Q: The target is the chemotaxis protein CheY from Thalassospira: MVSIIDDDESVRSATASLLRSLGYNVRTFSEARSFLDHPERDDTTCIITDIQMPSMTGLELQQVLLAEHSQIPMIFVTGFPNEQSEKVVRRNGAKGFFAKPFQAQELIDCLEDILSRSD

The starting antibody Fv, numbered sequentially along each chain, is: VH: EVQLVESGGGLVKPGGSLRLSCAASGFTFSDSWMNWVRQAPGKGLEWVGRIDIKSEGSPTDYAAPVKGRFTISRDDSKNTLYLQMNSLKSEDTAVYYCTTLLYDVGSGKAQQYWGQGTLVTVSS VL: QSVLTQPPSVSGAPGQRVTISCTGSSSNLGDGYLVYWYQQLPGTAPKLIIYGNNRRASGVPDRFSASKSGPSASLAITGLQAEDEADYYCQSLDWLSPEHTVFGTGTKVTVL

A: All structures and binding changes here are computed predictions, not measurements.

Q: Heavy-chain W33 rests against target S17, R20 and S21, while light-chain G52 grazes target L22 and Q105. Do W33Q and G52Y together weaken the interaction?

A: Yes, it is predicted to weaken, and no reliable pose emerges. Losing the broad tryptophan ring or crowding the glycine's site could each be responsible.

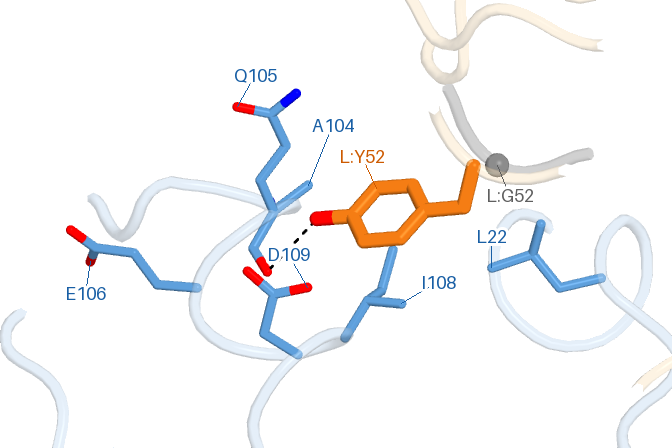
Light-chain G52Y near target L22 and Q105, with the old side chain gray, the new one orange and target residues blue. Only one of the repeated predictions is pictured each time, with dashes for its possible hydrogen bonds; the text goes by what most predictions agree on, which may be fewer bonds.

Q: Heavy-chain L101 lies against target L22 and G23, and light-chain L34 against target L18. What do L101E and L34I do to the strength of the complex?

A: They greatly weaken it in the prediction, leaving the pose uncertain. A charge on a nonpolar patch is a plausible cause, though the isoleucine may contribute.

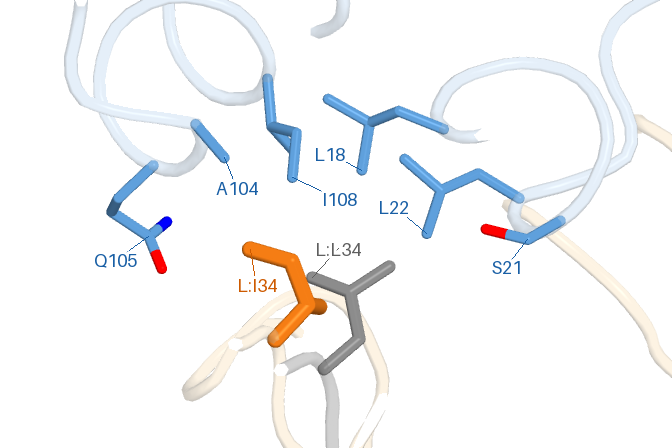
Light-chain L34I near target L18, S21 and L22.

Q: Heavy-chain K109, in CDR-H3, has no lasting target contact. Is K109I affinity-enhancing, affinity-reducing or neutral?

A: Affinity-reducing, as modelled, with no dependable pose. The contacts do not explain why.

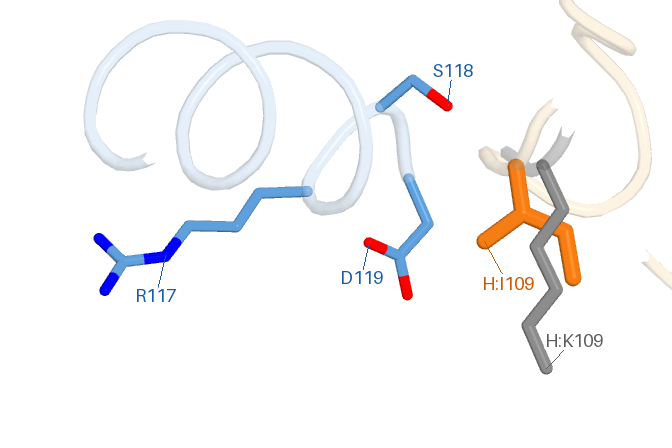
Heavy-chain K109I near target R117, S118 and D119.

Q: Heavy-chain S32 in CDR-H1 and G108 in CDR-H3 also lack steady contacts. Are S32K and G108H together beneficial, detrimental or neutral?

A: Beneficial in the prediction, so both carry forward. K32 hydrogen-bonds to the target's G23 backbone, and H108 settles against target S116 and D119. Longer side chains seem to bridge gaps here, although their shares cannot be separated.

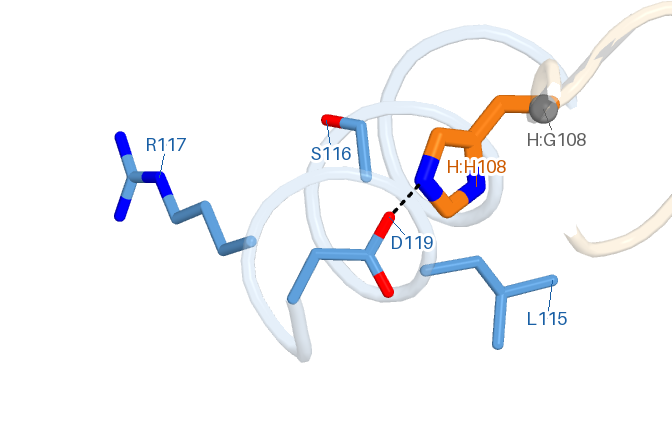
Heavy-chain G108H near target S116 and D119.

Q: Light-chain Y36 hydrogen-bonds to the target's S21 backbone, and light-chain W95 covers target S17, L18 and A104. Do Y36D and W95I weaken the interaction?

A: Yes, the predicted loss is large, and the pose is unresolved. Both replace aromatic rings with smaller groups that may fall short of the target helix.

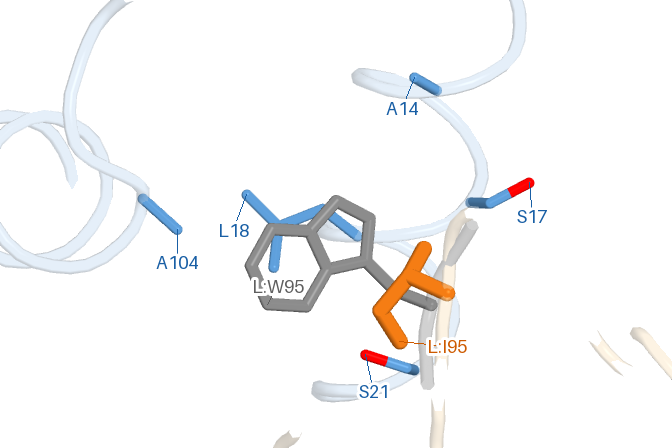
Light-chain W95I near target S17, L18 and A104.

Q: What does heavy-chain L101K alone, replacing the leucine against target L22 and G23, do to the complex?

A: It sharply weakens predicted binding, with no trustworthy pose. Together with the glutamate variant, this suggests that the patch accepts neither charge, probably because burying one means stripping away its water.

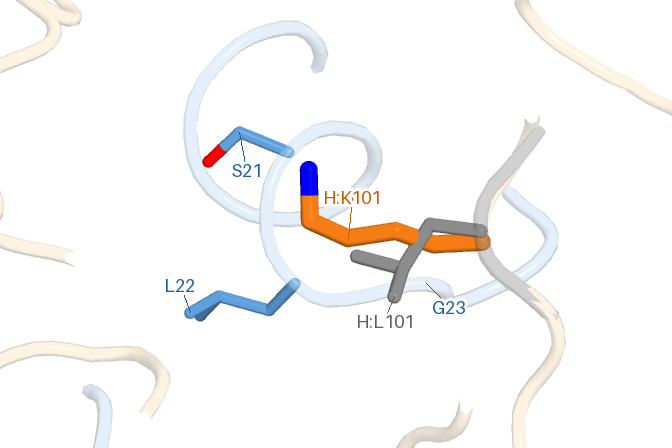
Heavy-chain L101K near target S21, L22 and G23.

Q: Heavy-chain W33 contacts target S17, R20 and S21, and light-chain W95 contacts target S17, L18 and A104. How would you classify W33Q with W95T?

A: As affinity-reducing in the model. Q33 hydrogen-bonds to the target's S17 backbone and touches R20, while T95 keeps only target L18. Heavy-chain R50 gains a hydrogen bond to target S17, but light-chain L93 and L96 lose hold of target S21 and A14. The polar bonds apparently cannot replace the lost packing.

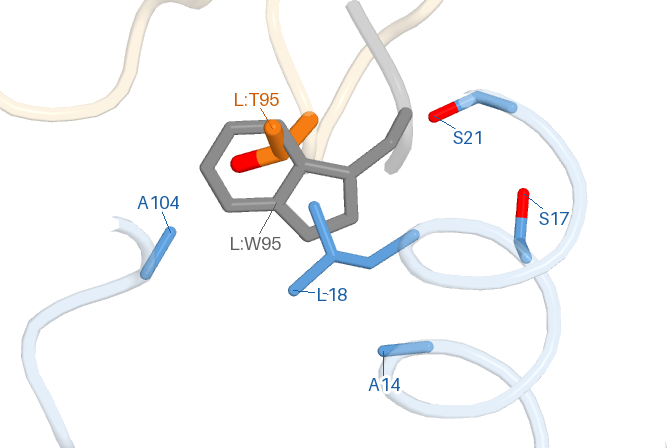
Light-chain W95T near target S17, L18 and A104.

Q: Which label fits light-chain Y36D alone, replacing the tyrosine bonded to the target's S21 backbone?

A: Strongly detrimental by prediction, with no convincing pose, even though light-chain W95 is intact. Aspartate is probably too short for that bond, and it brings a charge near the target's nonpolar L22.

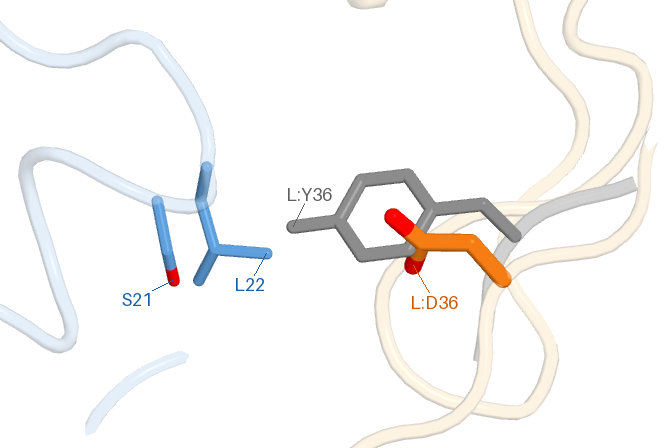
Light-chain Y36D near target S21 and L22.

Q: Heavy-chain A110, in CDR-H3, only brushes target L22. Does A110S weaken the interaction?

A: No, it is predicted to tighten, and S110 joins the best design so far. The serine hydrogen-bonds to the target's L22 backbone, likely gaining a polar partner for very little added bulk.

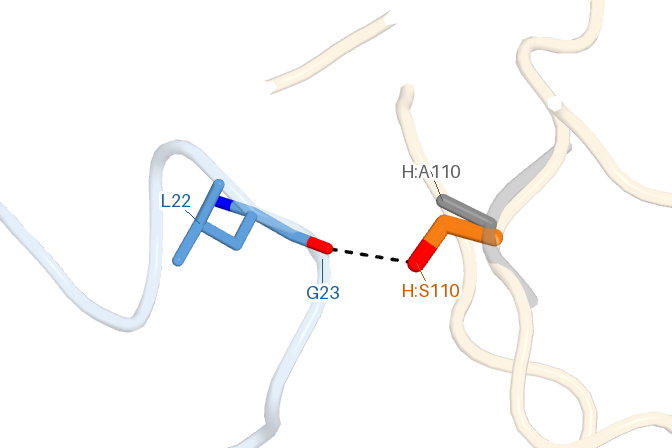
Heavy-chain A110S near target L22 and G23.

Q: Heavy-chain K32 now hydrogen-bonds to target N25 and the G23 backbone. Light-chain R55 touches target I108 and forms salt bridges with D109 and E112. What do K32D and R55K do?

A: Nothing notable to predicted strength, so neither is kept. D32 retains only the bond to target N25. K55 preserves both salt bridges and leans on target E112 instead of I108, suggesting that either positive side chain can serve this acidic patch.

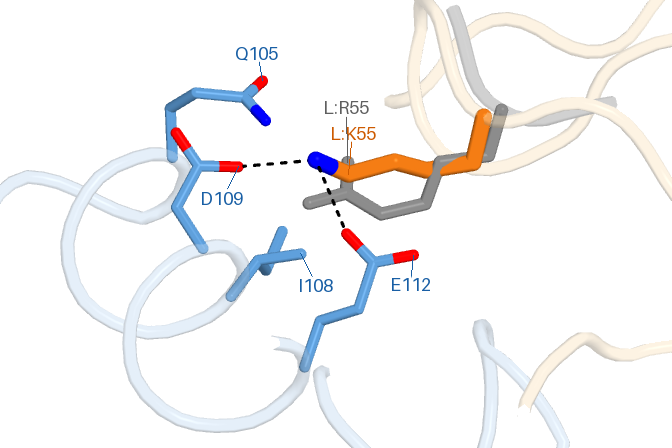
Light-chain R55K near target I108, D109 and E112.

Q: Heavy-chain H108 sits against target S116 and D119, hydrogen-bonding to D119 and the L115 backbone. Heavy-chain S110 bonds to the target's L22 backbone. How do H108Q and S110Y classify together?

A: As strongly affinity-reducing in the model, without a reliable pose. Tyrosine may be too bulky for the serine's site, or glutamine may fail to reproduce the histidine's contacts.

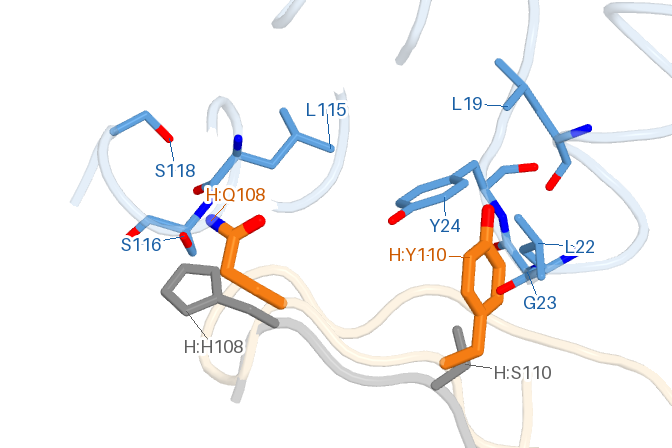
Heavy-chain H108Q and S110Y, laid onto the earlier design's pose, near target L22, G23, L115 and S116.

Q: Light-chain Y51, a framework residue, presses against target L22. Which label fits Y51G?

A: Detrimental, as predicted. Glycine scarcely reaches that leucine. Light-chain R55 picks up contact with target L22 and a hydrogen bond to Y24, but loses its D109 salt bridge. The ring probably both covers the leucine and keeps the arginine positioned.

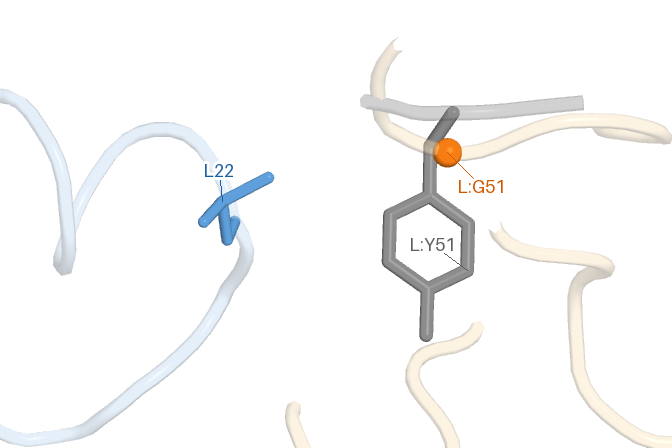
Light-chain Y51G beside target L22.

Q: Heavy-chain I53, in CDR-H2, leans on target R20. Does I53P weaken the interaction?

A: No, the modelled interaction is essentially unaffected, and isoleucine stays. Proline still meets target R20, and heavy-chain Y103 gains packing against target G23. A compact nonpolar group seems sufficient beside the arginine.

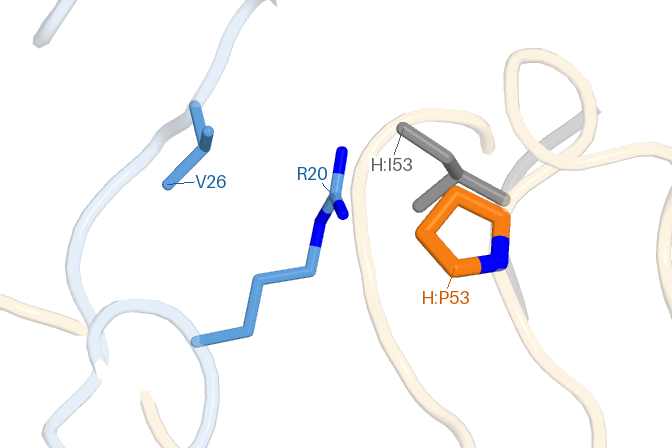
Heavy-chain I53P near target R20 and V26.

Q: Light-chain G52 skims target L22 and Q105, and light-chain L96 touches target A14. What do G52R and L96T do to the complex?

A: They weaken it greatly in the prediction, and the pose is undetermined. Both large replacements for G52 accompany losses, hinting at limited room, but neither is tested alone.

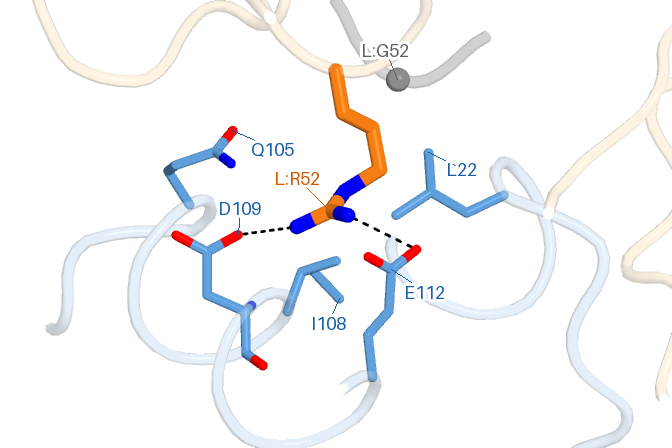
Light-chain G52R near target L22, Q105 and D109.

Q: Heavy-chain Y103 lies on target Y24 and makes a backbone-to-backbone hydrogen bond with G23. Light-chain Y36 bonds to the target's S21 backbone. How would you classify Y103N with Y36S?

A: Affinity-reducing, by prediction. N103 keeps the backbone bond and touches target G23 and Y24, but S36 has no stable contact. Heavy-chain H108 also loses target S116, and light-chain R55 loses target I108. Short reach at light-chain 36 would fit the aspartate result, though N103 may share responsibility.

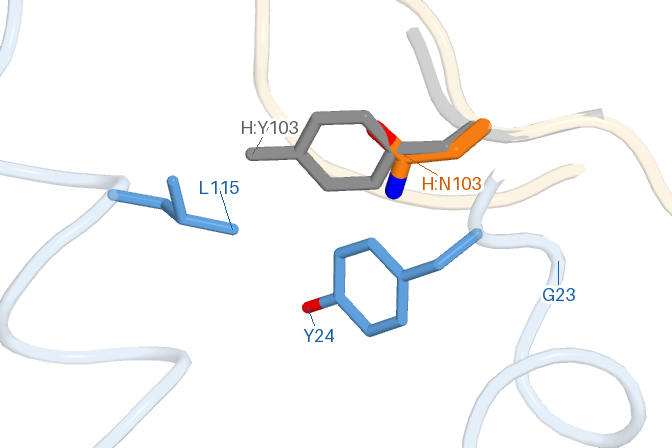
Heavy-chain Y103N near target G23, Y24 and L115.

Q: Heavy-chain I53 contacts target R20, and light-chain W95 spans target S17, L18 and A104. Which label fits I53V with W95Y?

A: Beneficial in the model, and both carry forward. V53 keeps target R20, while Y95 keeps S17 and L18 but not A104. Light-chain L34 loses target L18, and light-chain N53 loses its hydrogen bond to target Q105. Both substitutions preserve the side chain's character, but the contacts do not explain the gain.

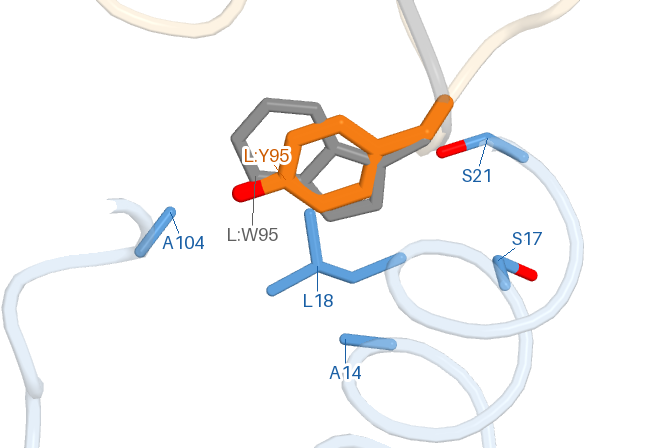
Light-chain W95Y near target S17, L18 and A104.

Q: Heavy-chain L101 rests on target L22 and G23, and heavy-chain S110 bonds to the L22 backbone. Do L101I and S110T weaken the interaction?

A: Yes, it is predicted to weaken. T110 keeps its bond, but I101 touches only target G23. Light-chain Y51 and N53 gain hydrogen bonds to target E112 and Q105, respectively, without making up the difference. Branching close to the backbone may spoil the fit at either substituted position.

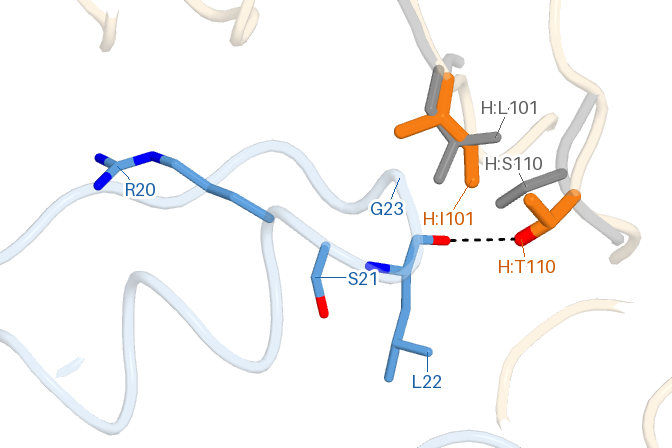
Heavy-chain L101I and S110T near target L22 and G23.

Q: Which design is best overall?

A: The one carrying heavy-chain S32K, I53V, G108H and A110S with light-chain W95Y. Its predicted binding is far better than the starting design's, and its interface is modelled with confidence: VH: EVQLVESGGGLVKPGGSLRLSCAASGFTFSDKWMNWVRQAPGKGLEWVGRIDVKSEGSPTDYAAPVKGRFTISRDDSKNTLYLQMNSLKSEDTAVYYCTTLLYDVGSHKSQQYWGQGTLVTVSS VL: QSVLTQPPSVSGAPGQRVTISCTGSSSNLGDGYLVYWYQQLPGTAPKLIIYGNNRRASGVPDRFSASKSGPSASLAITGLQAEDEADYYCQSLDYLSPEHTVFGTGTKVTVL

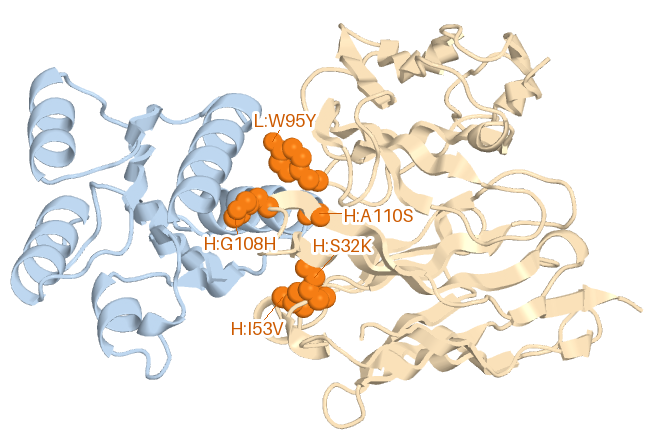
The final complex, with the target pale blue, the binder pale orange and side chains that differ from the start as orange spheres.

Q: What does this target want from a binder?

A: The predictions favor close packing over target S17 through Y24, with hydrogen bonds to its backbone. The clearest preferences are leucine at heavy-chain 101 and tyrosine at light-chain 51 against target L22, tyrosine at light-chain 36 reaching the S21 backbone, and a small serine at heavy-chain 110 bonding to the L22 backbone. Heavy-chain 103 adds a backbone bond to target G23.

Paired substitutions give less certain support for aromatic rings at heavy-chain 33 and light-chain 95 along the target helix, and for polar reach from heavy-chain K32 and H108 toward target N25 and D119. In the best design, target R20 meets a compact nonpolar residue at heavy-chain 53 and a salt bridge from heavy-chain E56, while target D109 and E112 pair with a positive charge at light-chain 55.

The predictions disfavor charge at heavy-chain 101, short side chains at light-chain 36 and 51, and isoleucine in place of heavy-chain K109. More tentatively, they argue against bulk at light-chain 52 or heavy-chain 110.